Client: The target is a DUF4189 domain-containing protein from Hyphomicrobium sp.

Target sequence: MGHAQSLLPAKEAGARYGQALGAIEICIGSKLTAKAEELKSTYSDSNAETFTTEAAKVFQAWAAVKNCNRAKDPNQCKIIMDKSCTAAFAEIGPTGTAYPGLLEPPQNERDPASQSP

Starting antibody Fv, numbered sequentially along each chain: VH: DVQLQESGPSLVKPSQTLSLTCSVTGDTSNIFMWSWIRKFPGNRLEYMGYVFITGKKFYNPSLKSRISITRDTSKNQYYLDLNSVTTEDTATYYCANNLGDYWGQGTLVTVSA VL: DIVLTQSPATLSVTPGNSVSLSCRASQSVDNLLHWYQQKSHESPRLLIKYASESVSGIPSRFRGRGRGTRFRLSINSVETEDFGMYFCQQLKGLNDTFGGGTKLEIK

Predicted complex (target, then binder):
């Protein structure tokens, strides 16, 4: 069978779904795509368990990032969140290197004038 | 606070894999990055790479075909594997956490036939 | 990638005098720059966070300033314990990098 629509192993697919779920909670204006929603329903039986387990594990790690203790070092928290979001878009965004098209970046959230001080 | 300690061999032969362990103790509740840095004999520092709490890894492009950084969260340890070493990999190796908040003592690794 | 260039490579000073060390980034890193000291046989020691924030336990004679691409570390009234290597590190890119260092030595 050709390679036109390769199916990820359930564990890796779960990790990418969890990453997408985490990213939309931290990366302002990002959204899940229909492709991400379809990915969840792709796996059955023990593969669905593997998918769900890995998705939850990855999402929990993103929740820890979201809950970074800003009182200790607010700049550190911002930097960690920014690095996490940059990595997520690089891997699962529209041209993502690991699984493109799971995460949609902000679109025209505001016109260029919003960049002004 | 946390404390980091590097462990592993001090002498490695060329073409072998250099493998180091960093043990992390103390309050790790606000640790999000696990890093390796090295200092060459000429006192130049090189950031080798890190692992995020999310599982994401970033490796210095000059090393990316040879380097692996992994974690064992149950042991509070993380590891450096550097493949196919040469004498140019002789350096003091440091583990570090977050954005340079915590550093290990460093371990000198000599690569020599 | 973001390149950090430190100057001078070596700075000779008589104890008691003040010095200023430079770090220049190839592109803006905002204030996301740390300064470290490394003495012989020791681990790097964080001196200044985010270009200008003091670090607990670091003498007040160490001060940082800058934003964007140009950064400076000042040491007022250098003490004999201050001799060693000084590094800047940028934190903006995914690939964190260090400058080449400045060696501070006795004149």

Consultant: All structures and binding effects here are computed, not measured, and may be mistaken.

Client: The first round changes heavy Y to F at position 50, heavy I to G at 53 and light L to V at 32. Respectively, the old residues graze target K83, graze A61, A64 and V65, and rest on I79. Briefly, the predicted effect on binding?

Consultant: It is greatly impaired, so the starting design stays. No reliable pose emerges, leaving no contacts to explain why.

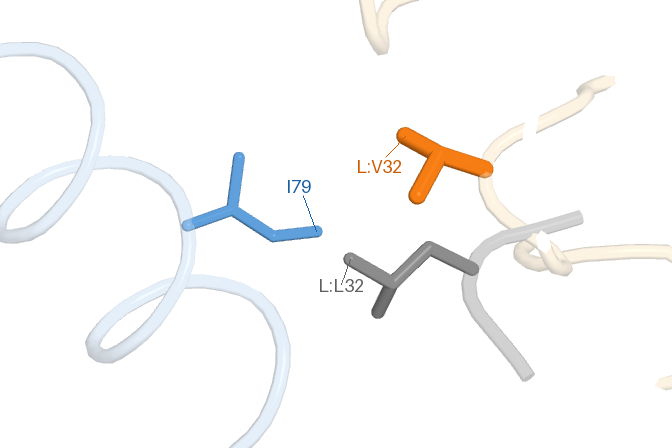
Light L to V at position 32 beside target I79, with old side chains gray, new ones orange and target residues blue. Here and below, any dashes link polar atoms that lie close in one sampled model; the text follows the consensus of the predictions, so the two can differ.

Client: Next come heavy F to Y at position 32, M to L at 33 and K to V at 56. F32 touches target V65, C68 and I80, M33 touches I80, and K56 forms a salt bridge with E91. Might we expect poorer binding?

Consultant: No, it should bind far better, and all three mutations carry forward. Y32 keeps target C68 and I80 and hydrogen-bonds to the N69 backbone, L33 loses steady contact, and V56 meets Q19 and A87. The salt bridge seems dispensable, but no single mutation can take the credit.

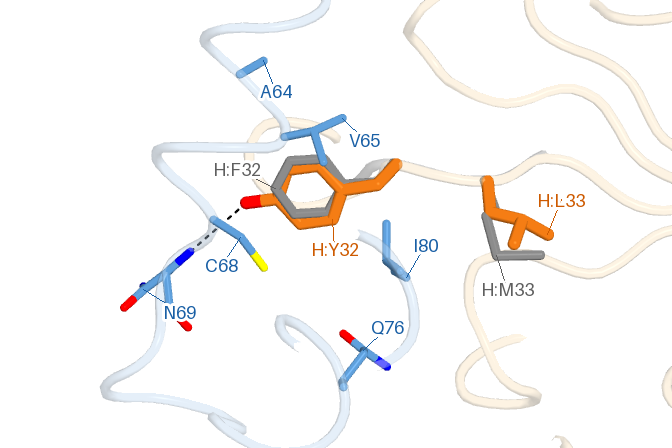
Heavy F to Y at position 32 and M to L at 33, with target C68, N69 and I80.

Client: Now heavy N to T at position 30, Y to Q at 50 and F to H at 52. N30 brushes target N69, Y50 brushes K83, and F52 lies against I80, K83 and S84. Stronger or weaker?

Consultant: Much weaker than the best design so far, by prediction. T30 and Q50 make only glancing contact. H52 hydrogen-bonds to target S84 but leaves K83, so losing phenylalanine's nonpolar cover may contribute.

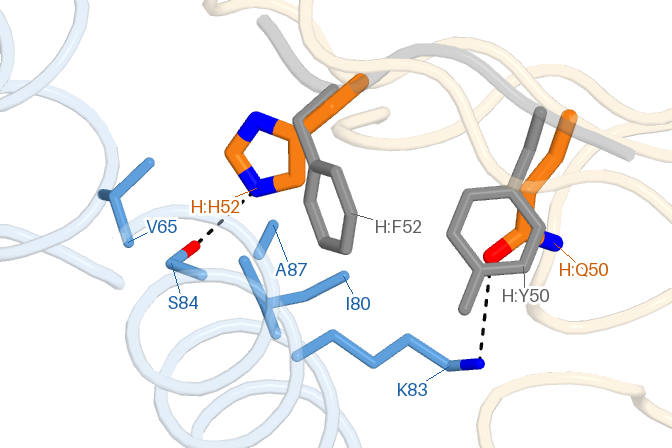
Heavy F to H at position 52 and Y to Q at 50, with target I80, K83 and S84.

Client: Take heavy Y to F at position 50, light L to I at 32 and light Y to K at 50. Heavy Y50 skims target K83, and L32 touches I79. Light Y50 contacts D73, N75 and I79, hydrogen-bonding to D73 and the Q76 backbone. Better, worse or the same?

Consultant: About the same in the prediction, so none is kept. F50 reaches target A87, I32 holds I79, and K50 retains N75 and I79 without the hydrogen bonds. Preserved packing may be enough here.

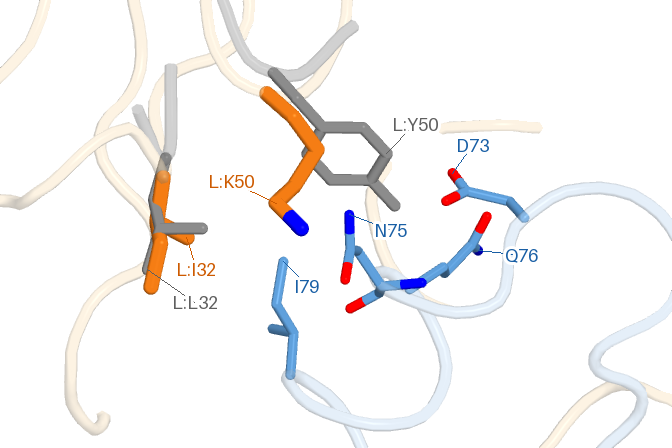
Light Y to K at position 50 and L to I at 32, with target D73, N75 and I79.

Client: This round pairs light Y to K at position 50 with heavy Y to E at 32 and D to Y at 101. Light Y50 sits as before, Y32 contacts target C68, N69 and I80, and D101 hydrogen-bonds to Q76. Do they reduce binding?

Consultant: Yes, a reduction is predicted. K50 behaves as before, Y101 touches target Q76 and hydrogen-bonds to D73, and E32 keeps only C68. A carboxylate probably replaces the ring poorly beside nonpolar I80, though it isn't tested alone.

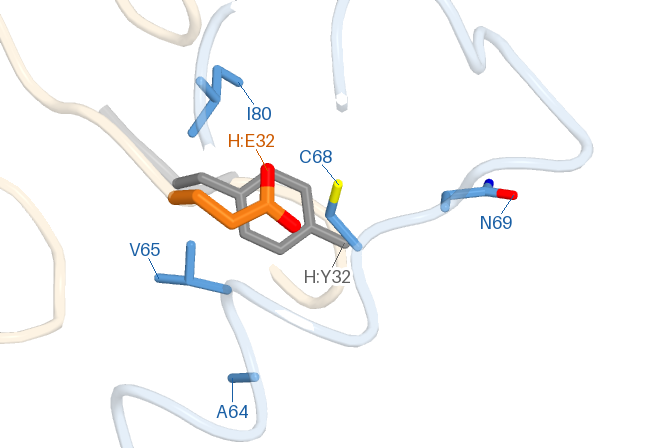
Heavy Y to E at position 32, with target C68, N69 and I80.

Client: Then heavy Y to W at position 32, heavy V to D at 56 and light L to G at 94. Y32 meets target C68, N69 and I80, V56 meets Q19 and A87, and L94 covers K83, T86 and A87. The effect on binding?

Consultant: Predicted binding falls sharply. W32 shifts to target Q76 and I80, and G94 has little contact. D56 hydrogen-bonds to Q19 but sits near the equally negative E91. Repulsion and lost packing could both matter.

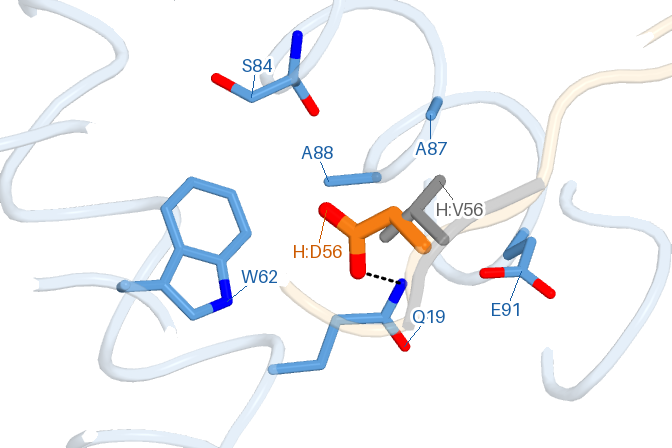
Heavy V to D at position 56, with target Q19, A87 and E91.

Client: Consider just light L to I at position 94, which rests on target K83, T86 and A87. Might it bind more poorly?

Consultant: No, similar binding is expected, and leucine stays. I94 drops target K83 but keeps T86 and A87, so comparable nonpolar bulk seems sufficient.

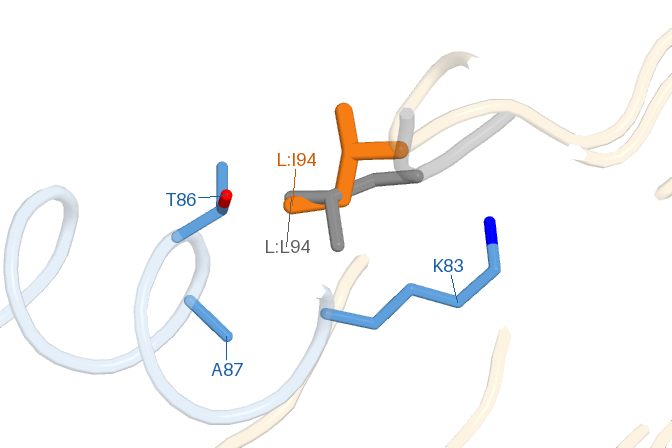
Light L to I at position 94, with target K83, T86 and A87.

Client: Next are heavy Y to L at position 32, heavy N to Y at 98 and light L to S at 94. Y32 and L94 start with those same contacts, and N98 touches target Q76. Stronger or weaker?

Consultant: Weaker, as modelled. L32 meets target A64 and I80, Y98 moves to I79, and S94 hardly makes contact. Heavy L99 also loses I79 and I80, and D101 its bond to Q76, suggesting a disturbed CDR-H3 loop.

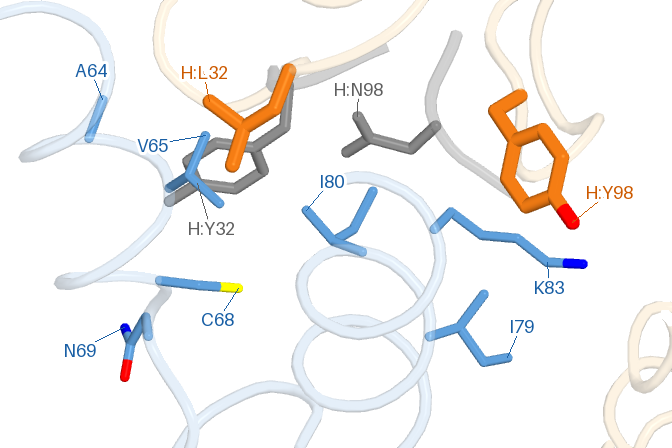
Heavy Y to L at position 32 and N to Y at 98, with target A64, I79 and I80.

Client: What about light Y to F at position 50, whose hydrogen bonds reach target D73 and the Q76 backbone? Better, worse or the same?

Consultant: Computed binding is about the same, so tyrosine remains. F50 lies on target N75, Q76 and I79 without those bonds. As with lysine, packing appears to suffice.

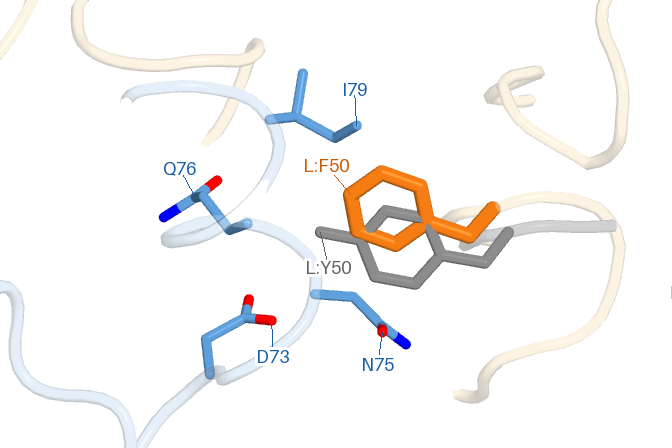
Light Y to F at position 50, with target D73, N75, Q76 and I79.

Client: Now heavy I to L at position 53, heavy L to I at 99 and light L to V at 94. I53 grazes target A61, A64 and V65, L99 spans Q76, I79, I80 and K83, and L94 covers K83, T86 and A87. Does binding drop?

Consultant: Yes, it is predicted to. L53 settles on target V65, but V94 keeps only T86, and I99 keeps I79 and a backbone bond to Q76. Branching near the backbone may cost these two side chains the reach they need.

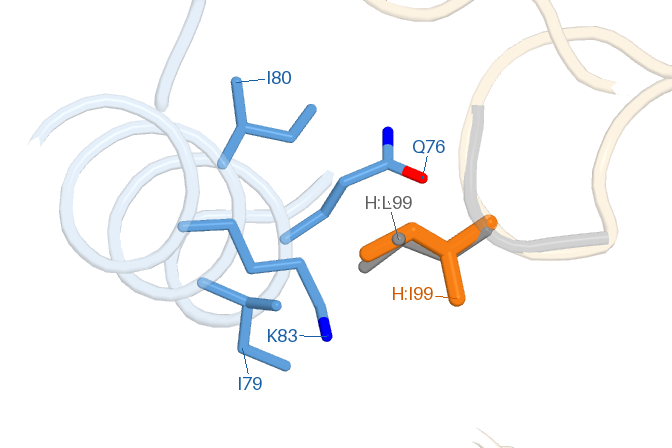
Heavy L to I at position 99, with target Q76, I79, I80 and K83.

Client: And heavy I to V at position 53 alone, at the fringe of target A61, A64 and V65?

Consultant: No real effect is predicted, and it isn't adopted. V53 still brushes target A61 and V65, so the missing carbon probably contributed little.

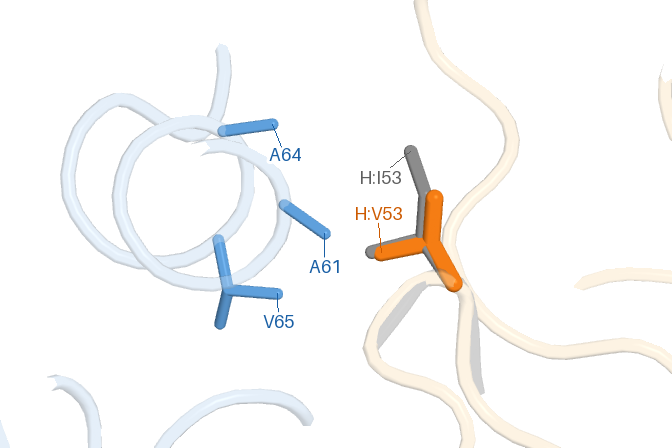
Heavy I to V at position 53, with target A61, A64 and V65.

Client: Take light L to S at position 91, whose backbone hydrogen-bonds to target K83. Would you expect poorer binding?

Consultant: Yes, far poorer. The backbone bond survives, but heavy F52 and L99 lose target I80. The leucine may brace the surrounding loops, though the contacts don't fully explain so large a loss.

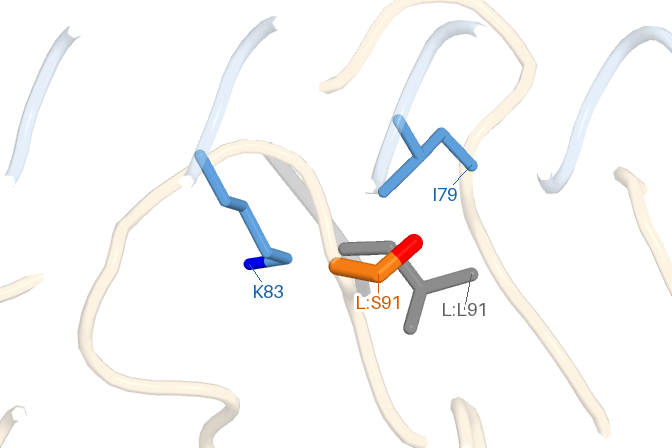
Light L to S at position 91, with target I79 and K83.

Client: Next is heavy V to R at position 56, against target Q19 and A87. Stronger or weaker?

Consultant: Predicted to be much weaker. R56 keeps target Q19, loses A87 and approaches R16, where the two positive charges probably repel.

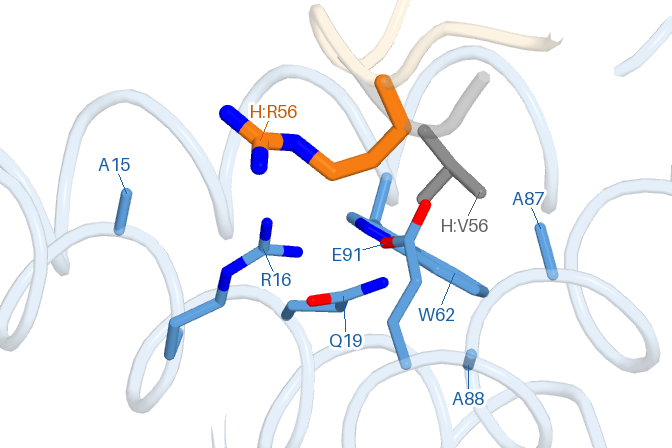
Heavy V to R at position 56, with target R16, Q19, A87 and E91.

Client: For heavy N to S at position 30, which only skims target N69, is binding better, worse or the same?

Consultant: The same, by prediction, so N30 stays. S30 hydrogen-bonds to target N69, but at the rim that may merely replace a bond to water.

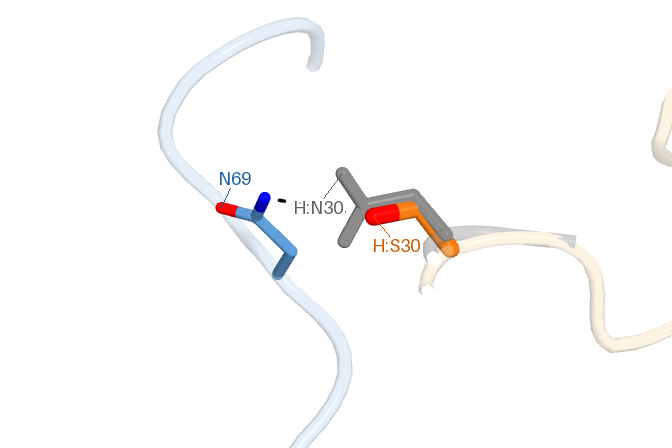
Heavy N to S at position 30, with target N69.

Client: Does heavy V to N at position 56, on target Q19 and A87, reduce binding?

Consultant: No, predicted binding increases, making this the best design so far. N56 hydrogen-bonds to target Q19 and E91 and fits against A87 and A88, while heavy T54 gains a backbone bond to Q19. A neutral amide can both donate and accept hydrogen bonds, probably escaping repulsion from either R16 or E91.

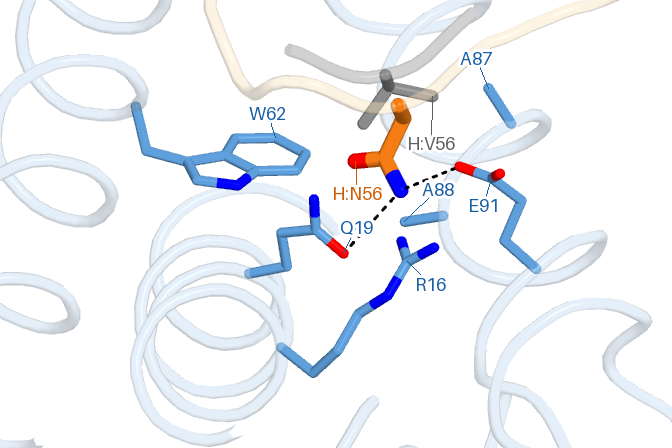
Heavy V to N at position 56, with target R16, Q19, A87, A88 and E91.

Client: Now heavy N to V at position 56, heavy G to P at 100 and light N to Q at 95. N56 bonds to target Q19 and E91, while the others have no lasting contact. The effect on binding?

Consultant: It is predicted to suffer, so N56 stays. V56 touches target Q19, A87 and E91 without hydrogen bonds, and P100 and Q95 remain out of contact. Losing the amide likely contributes, given the previous round.

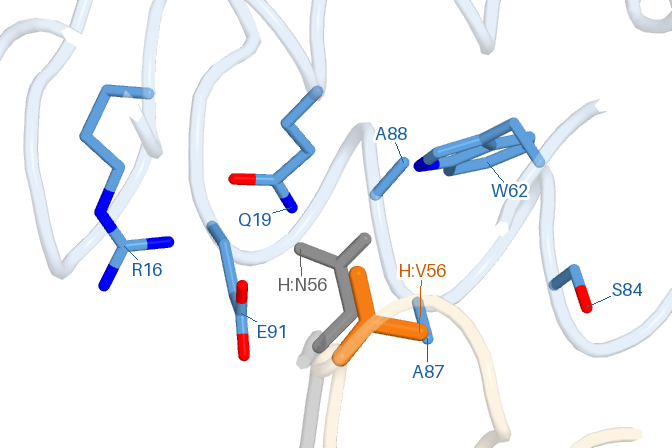
Heavy N to V at position 56, with target Q19, A87 and E91.

Client: Which design is best overall?

Consultant: The one with heavy F to Y at position 32, M to L at 33 and K to N at 56. It is predicted to bind far better than the start, with a confidently modelled interface.

Its sequence is: VH: DVQLQESGPSLVKPSQTLSLTCSVTGDTSNIYLWSWIRKFPGNRLEYMGYVFITGNKFYNPSLKSRISITRDTSKNQYYLDLNSVTTEDTATYYCANNLGDYWGQGTLVTVSA VL: DIVLTQSPATLSVTPGNSVSLSCRASQSVDNLLHWYQQKSHESPRLLIKYASESVSGIPSRFRGRGRGTRFRLSINSVETEDFGMYFCQQLKGLNDTFGGGTKLEIK

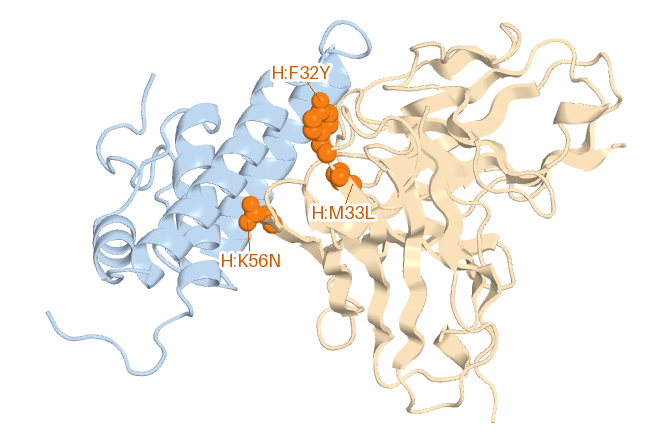
The whole final complex, with the target pale blue, the binder pale orange and side chains that differ from the start as orange spheres.

Client: What does this target want from a binder?

Consultant: The predictions favor nonpolar cover for its I79, I80 and K83, supplied by heavy Y32, F52 and L99 and light L32 and Y50. Target K83 also pairs with light D96 and the backbones of light L91 and G93, while heavy D101 bonds to Q76 and light K49 pairs with D73.

Single mutations give the firmest guidance. The predictions favor a small neutral amide at heavy 56, bridging target Q19 and E91, and leucine over serine at light 91. They tolerate leucine or isoleucine at light 94, tyrosine or phenylalanine at light 50, and modest swaps at heavy 30 and 53.

They disfavor arginine at heavy 56. Less certainly, because these mutations come in groups, they argue against aspartate there, small residues at light 94, and replacing heavy Y32, F52 or L99.